The target is a cupin domain-containing protein from Actinomycetota. The site of interest spans several strands, neighbouring loops and a short helix, and the binder is a nanobody. All structures and binding outcomes here are predictions from scoring modelled interfaces, not measurements.

Target sequence: MGATLYELAPDAPETRMHMHFGAEEMFFVLSGRPLFRNQQGNEELAPGDFVFCPEGRAGLHTFSNPTEEPAQILAISAGSFPDVVAYPEHGYAWVATRDPDPELLARGGDPGIIARFEIPIE

Starting nanobody: QVQLVESGGGLVQAGGSLRLSCAASGRTFGIYEMAWFRQAPGKEREFVAAVNVYGNPKYADSVKGRFTISRDNAKNTVFLQMNSLKPEDTAVYYCAAIARDTGFGPGRWLAYWGQGTQVTVSS

In silico complex, binder last:
Amino acid sequence: MGATLYELAPDAPETRMHMHFGAEEMFFVLSGRPLFRNQQGNEELAPGDFVFCPEGRAGLHTFSNPTEEPAQILAISAGSFPDVVAYPEHGYAWVATRDPDPELLARGGDPGIIARFEIPIE
Amino acid sequence: QVQLVESGGGLVQAGGSLRLSCAASGRTFGIYEMAWFRQAPGKEREFVAAVNVYGNPKYADSVKGRFTISRDNAKNTVFLQMNSLKPEDTAVYYCAAIARDTGFGPGRWLAYWGQGTQVTVSS
């Protein structure tokens, strides 16, 4: 299980919309009013709100912060590695490892991505 | 985020030893996996050794048994003890700090690099 404190600057644009096939995520809003988007549409969140993103398409999501105040989100994740992360709006996916692989880094790559491939754009 | 400065390189006879140091400044040293890489002229950069945040080392096969990586978190320093040096070990040696990227998605890592220190092993 992992936890990351994420801060979105004022007017932060959307991150890339994505889904995980090896992990599930929960997001808890600590401050600000970030905008959450999934397949059902947009939802403004507030401090104390939380959203759950299961594995697969049901967990497809992205965040933005179209406000003048920063937003802080605690992301909690659980899953198995390797994970497959898909970006349907951008037409690609990649296979991620839990730990960095120095051999990948030596070659100028992301040490956590062991494969990258195309998928249909949605 | 973090600045890395390597030292301890130089010219040494085959069979000799050198100890490389990498001093880190900036953010907390204890969150980084620390690693050494090397690059000889005309060759790709290759992994040499790494030590994770728990102090567990990992080595490339070509240096296993001859090189030892260690870290001193109190001094924000990682070391590479190089014994039984061979001419094939001649390269620029780079220190790297590897930390989790705070962006969304698992498997995202960032690396911070030093400028390198030359090691030359003469026959």

Numbering runs sequentially along each chain, with no antibody scheme. At the start, the nanobody's framework residues F37, F47 and W113 cover the target's helix at P102, E103, L105 and A106. Its third binding loop, CDR3, stretches from the target's loop around P100 to strand residues such as Y6 and F63. Each variant makes replacements in the template, the best nanobody so far, and is compared with it.

What does R100W do in CDR3? It ranks lower. The binder's R100 has no consistent partner on the target, and with tryptophan there the complex cannot be modelled reliably. A flexible, charged side chain becomes a bulky ring, but the contacts do not explain the drop.

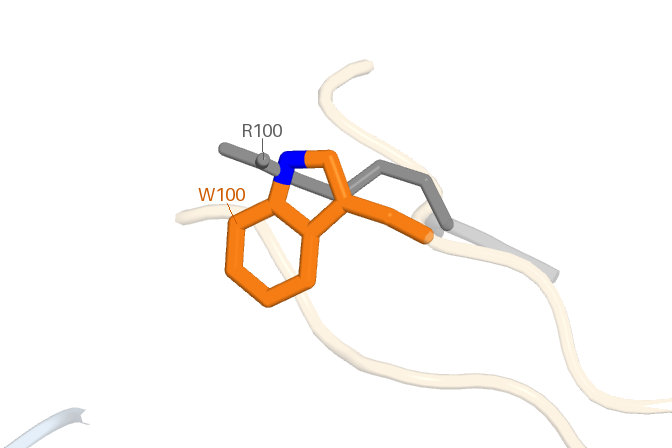
R100W laid onto the earlier pose, with the old side chain gray and the new one orange; target residues, blue in close-ups, are too distant to appear here. Each close-up shows one of several predicted models, with close polar atoms joined by dashes; the text goes by what most predictions agree on, which may be fewer bonds.

How do I98V and W109T fare together? The variant is expected to be a weaker binder. In the template, I98 rests against the target's P100 and L105, while W109 lies across the target's D99, P100, P111 and G112. Both replacements remove nonpolar bulk, which may leave those prolines poorly covered, though no dependable pose emerges to confirm it.

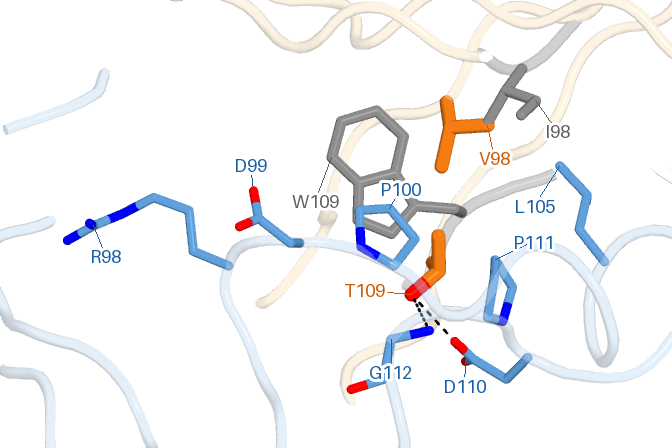
W109T and I98V, with target residues including P100, L105 and P111.

What about Y54D with W109Y? This pair also ranks lower. The binder's Y54, in CDR2, makes no steady contact, whereas its W109 sits against the target's loops. Tyrosine may be too small a substitute for the double ring, but the pose is uncertain and the new charge at 54 could also contribute.

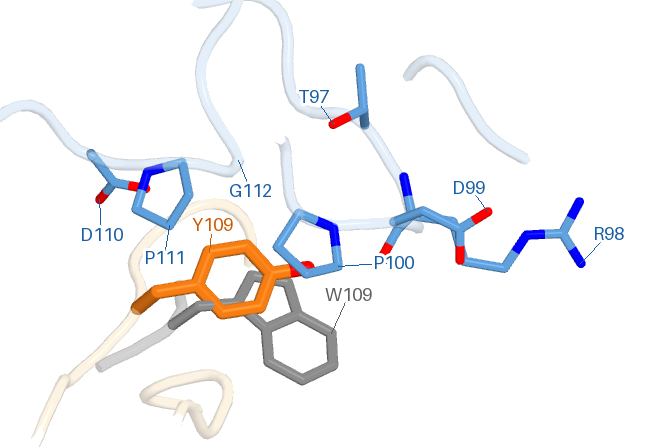
W109Y beside the target's loop residues D99, P100, P111 and G112.

What happens with E33I, I98L, G103N and G105M? The variant ranks higher and becomes the template. In CDR1, a glutamate that only grazes the target's P100 and P102 gives way to an isoleucine that sits against P100. In CDR3, G105 merely brushes the target's H18, but M105 reaches its R16, Y87 and W94. The binder's L98 keeps the same partners as isoleucine, and N103 stays as marginal as glycine.

Elsewhere, the binder's R100 gains a hydrogen bond to the backbone of target R98, and its F104 picks up target L8. Its R108 loses both a salt bridge to target D110 and an unfavorable approach to the like-charged R16. The added nonpolar contact at 33 and 105 is a plausible source of the gain, although no replacement is tested alone.

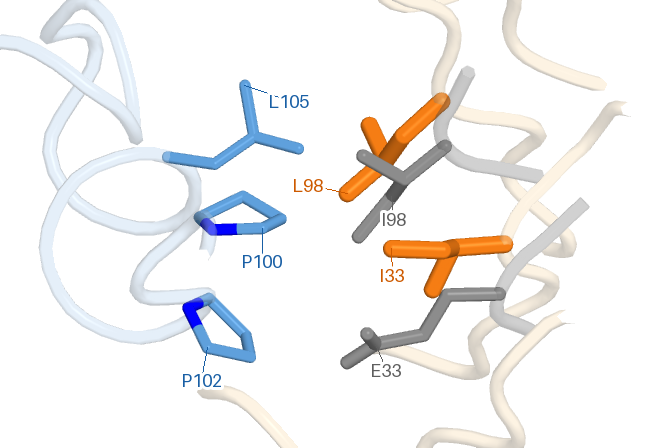
I98L and E33I with the target's P100, P102 and L105.

Where does W109N land on its own? Far below the template. The tryptophan leans on the target's P100 and P111 while its backbone hydrogen-bonds to D110, and the asparagine variant has no trustworthy pose. This single replacement shows that the side chain matters, probably because a small amide cannot cover prolines as a broad aromatic face does.

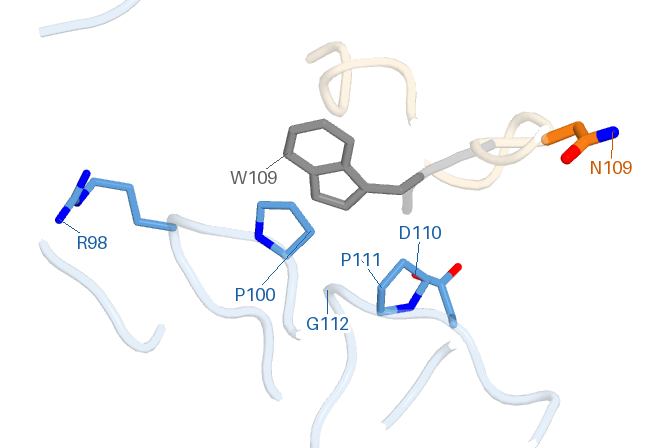
W109N laid onto the earlier pose, near target P100, D110 and P111.

What comes of combining L98I, T102S, F104G and W109F? The result is predicted to bind more weakly. I98 retains the target's P100 and L105, and S102 remains peripheral. F109 keeps the proline contacts and backbone hydrogen bond while adding target D99 and G112, and the binder's R108 regains its salt bridge. The conspicuous loss is at binder position 104, where phenylalanine nestles among target Y6, L8, T15 and F63 but glycine only skims Y6. Uncovering that largely hydrophobic patch is the likeliest cost.

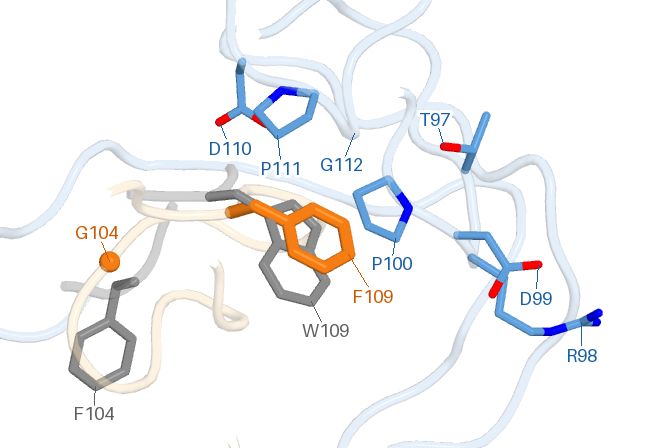
W109F and F104G, with target residues including D99, P100, D110 and P111.

How does L98F compare? It ranks much lower. Leucine fits against the target's P100 and L105, whereas the phenylalanine variant cannot be placed with confidence. Both side chains are hydrophobic, so the trouble is probably shape, with a rigid ring too large for the space between the target's loop and helix.

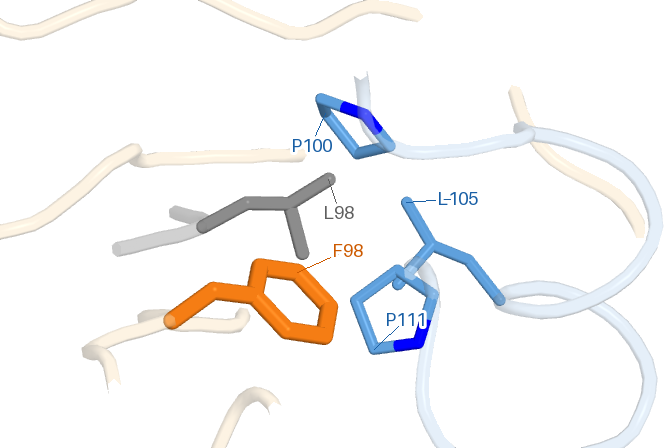
L98F among the target's P100, L105 and P111.

And G107T paired with W109Y? This is expected to be a much weaker binder. The template's G107 lies just within reach of target A96, D110, G112 and I113, close to the patch that the binder's W109 covers. Threonine could alter the course of CDR3 while tyrosine shrinks the neighbouring ring, but with no reliable structure either explanation is tentative.

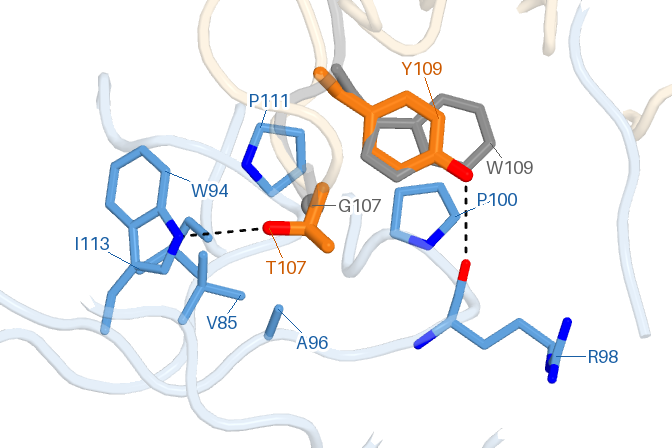
W109Y and G107T, with target residues including A96, P100, P111 and I113.

What is the effect of L98F, R100L, F104V and G107V? The ranking falls a long way. The template uses these positions to meet the target's P100 and L105, hydrogen-bond to its R98 and cover the patch around its F63. The variant yields no credible pose. L98F is already damaging alone, so little can be concluded about the other replacements.

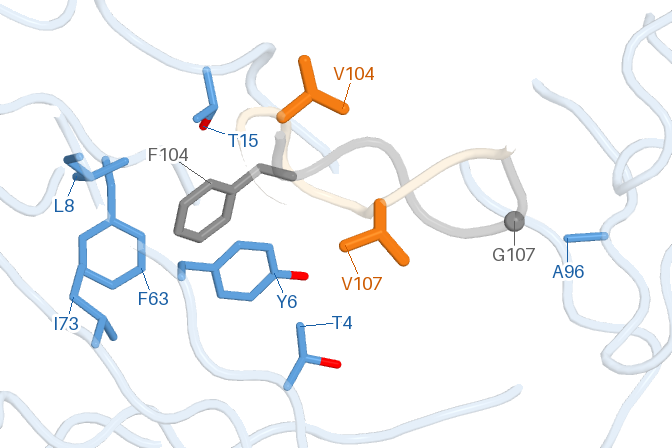
F104V and G107V, with target residues including Y6, L8, F63 and A96.

How about T102Y, F104S, R108I and W109G? This variant ranks far lower too. In the template, T102 only brushes target Y6 and R108 rests against target D110, while F104 and W109 supply broad aromatic contacts. Stripping both rings probably removes much of CDR3's hold, though the new arrangement is too uncertain to inspect.

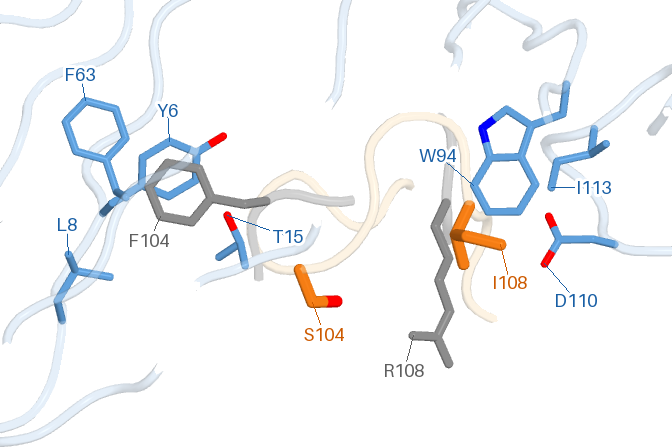
F104S and R108I, with target residues including Y6, F63, W94 and D110.

What does F104W change? The ranking stays about level, and the template keeps phenylalanine. Tryptophan preserves the contacts with target Y6, L8, T15 and F63 and adds F27, while the binder's R108 forms a salt bridge with target D110. The patch seems to have room for a larger ring, but extra contact brings no clear advantage.

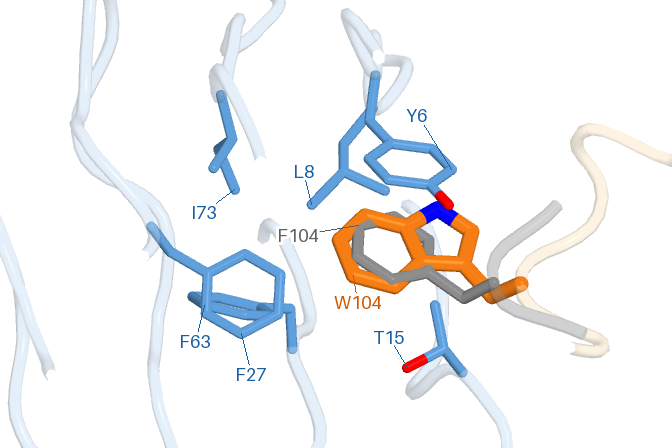
F104W with the target's Y6, L8, T15, F27 and F63.

What follows from G107P? The variant is expected to be a stronger binder and takes over as the template. The pose shifts, and in place of glycine's faint contacts around target G112, proline lies against target Y6. The binder's M105 now meets target Y6, T15 and F63, while its F104 withdraws from Y6 and L8 and its R100 loses the hydrogen bond. Proline restricts the backbone and pairs well with aromatic rings, so it may steady this new arrangement of CDR3.

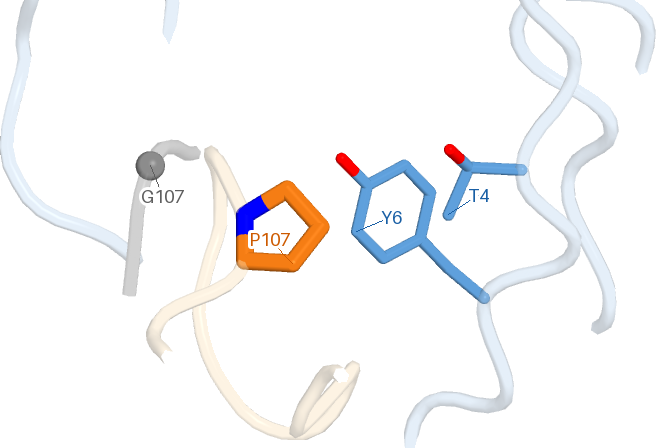
G107P beside target T4 and Y6, with the old binder laid onto the new pose.

Where do I33L, T102Y, F104V and P106T leave the design? Much lower in the ranking. In the template, I33 contacts target P100, T102 meets target T4 and Y6, and P106 sits against target H18 and H20, with F104 now hardly involved. The variant has no convincing pose. Reshaping several contact points at once may spoil the fit, but the blame cannot be divided.

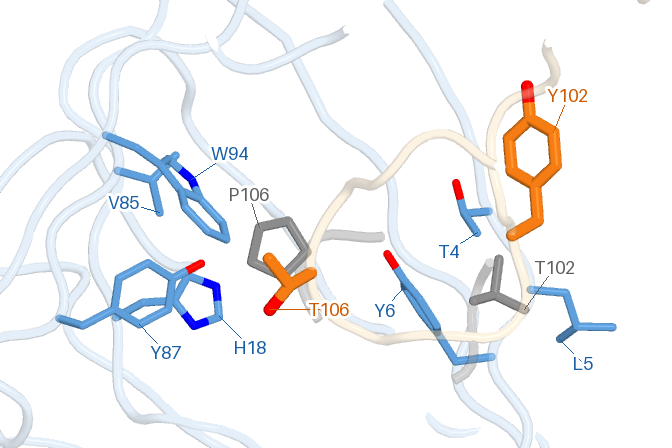
P106T and T102Y, with target residues including T4, Y6, H18 and Y87.

How does F29S do alongside L98I? The pair ranks higher and is carried forward as the template. Neither residue at binder position 29 holds a steady target contact. The restored I98 keeps target P100 and L105 and adds P102 and P111. The binder's Y32 also gains target P100, and its I33 and A50 gain P102, although its F37, T102 and W109 lose target P102, Y6 and P111 respectively. Isoleucine's branching may suit the prolines better in this pose, but an indirect contribution from S29 remains possible.

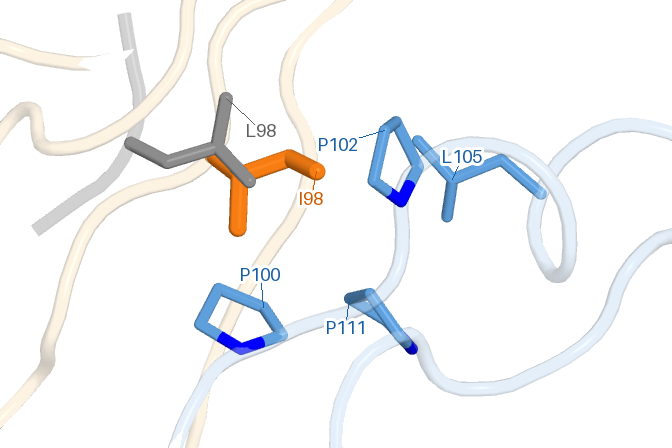
L98I with the target's P100, P102, L105 and P111.

What do Y32R, F104I, P106S and W109Y add up to? A much weaker predicted binder. R32 scarcely reaches target P100, on which the tyrosine rests, and S106 gives up proline's contacts with target H18, H20 and Y87. I104 stays marginal, and Y109 still meets target P100. The binder's P107 also leaves target Y6, while its T102 trades target T4 for a backbone hydrogen bond with E7. The lost ring-against-ring contacts plausibly outweigh the gains.

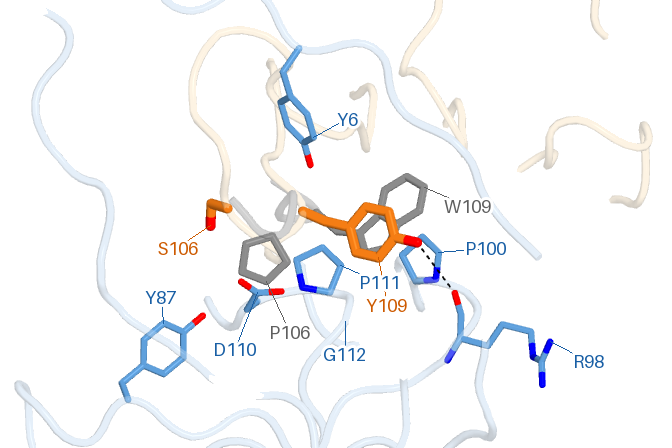
W109Y and P106S, with target residues including Y6, Y87, P100 and P111.

What if the replacements are Y32E, I33H, A35H and R108D? The variant ranks far lower. E32 loses target P100, H33 meets target D99 and P100 but no longer P102, and H35 gains target L105. Reversing the charge at 108 exchanges target W94 and the D110 salt bridge for a bridge to R16. The binder's K58 also loses its salt bridge to target D101, and its F47 and A50 lose helix contacts. Polar and acidic side chains may be a poor match for this proline-rich, already acidic surface.

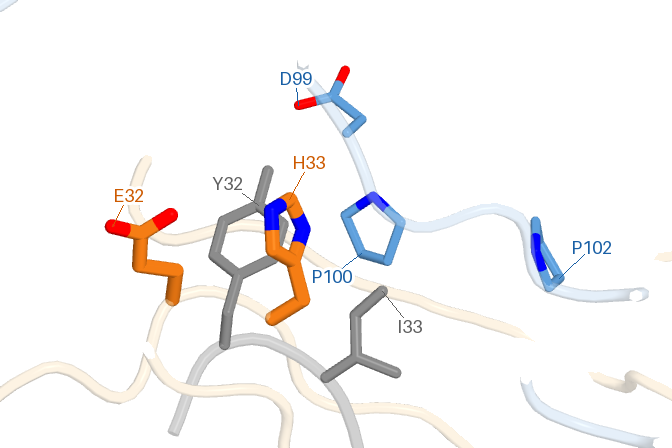
I33H and Y32E near the target's D99, P100 and P102.

How do A50Y, K58R, P106I and P107A perform? They give a much weaker expected binder. Y50 still meets target P102, but R58 only grazes target E103, where lysine forms salt bridges with both D101 and E103. I106 keeps target Y87 and swaps the histidines for T15, and A107 replaces proline's ring contact with a backbone hydrogen bond to target Y6. Lost charge pairing and a looser CDR3 could both contribute, and keeping a positive charge does not guarantee keeping its salt bridges.

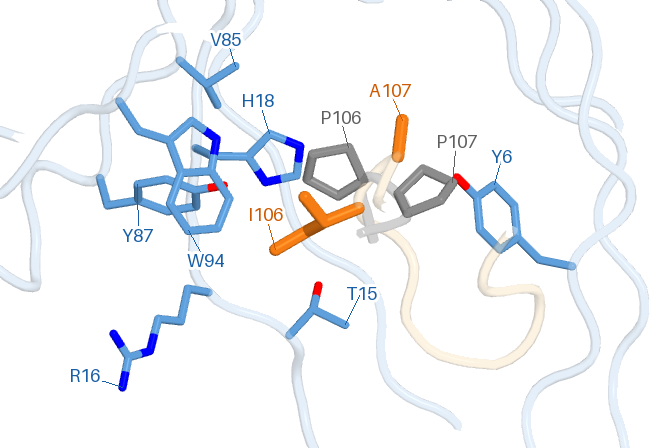
P106I and P107A, with target residues including Y6, T15, H18 and Y87.

What about P107I with R108V? This pair ranks far below the template. I107 still lies against target Y6 and adds a backbone hydrogen bond to it. V108, however, only brushes target R16, giving up arginine's contact with W94 and salt bridge to D110, and the binder's T102 loses target T4. The missing arginine is a reasonable suspect, as is the loss of proline's rigidity.

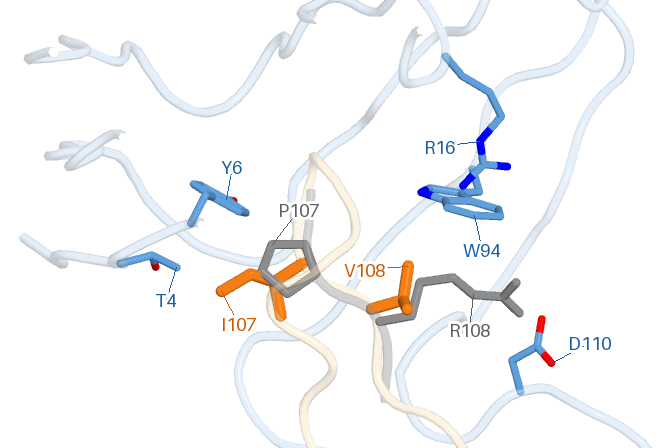
P107I and R108V with the target's T4, Y6, R16, W94 and D110.

The best design overall is the template that emerges from F29S and L98I. It ranks far higher than the starting nanobody, and its interface is predicted with confidence. It carries F29S, E33I, G103N, G105M and G107P, with position 98 back at its original isoleucine.

Final nanobody: QVQLVESGGGLVQAGGSLRLSCAASGRTSGIYIMAWFRQAPGKEREFVAAVNVYGNPKYADSVKGRFTISRDNAKNTVFLQMNSLKPEDTAVYYCAAIARDTNFMPPRWLAYWGQGTQVTVSS

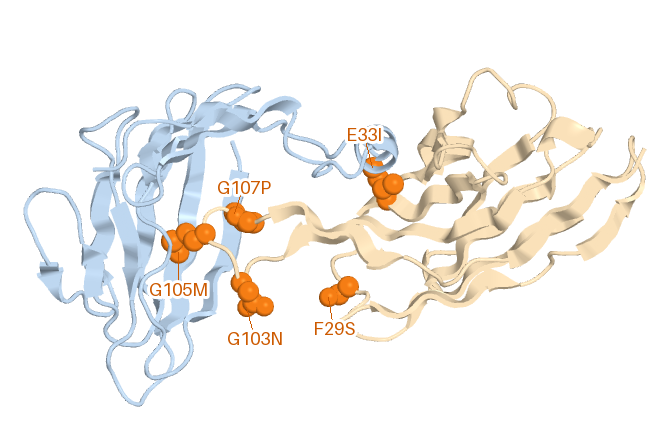
The final complex, with the target pale blue, the binder pale orange and side chains that differ from the start as orange spheres.

Against this target, the predictions favor close nonpolar cover for its P100, P102 and L105. The binder supplies that through Y32, I33, A50, I98, W109 and A111, backed by framework F37, F47 and W113. Position 98 does best with isoleucine or leucine, and no variant that replaces W109 matches its template. Along the target's strands, the favored CDR3 has methionine at 105 and prolines at 106 and 107, facing rings such as target Y6, H18, F63 and Y87. Of the gains, only G107P is isolated.

The favored design also pairs the binder's K58 with target D101 and E103, and its R108 with target D110, though the evidence for both comes from combined replacements. The clearest things to avoid in the binder are phenylalanine at 98, a small polar residue at 109 and tryptophan at 100. More tentatively, the predictions disfavor charged or polar replacements at 32 and 33, removing the CDR3 prolines, and giving up those salt bridges.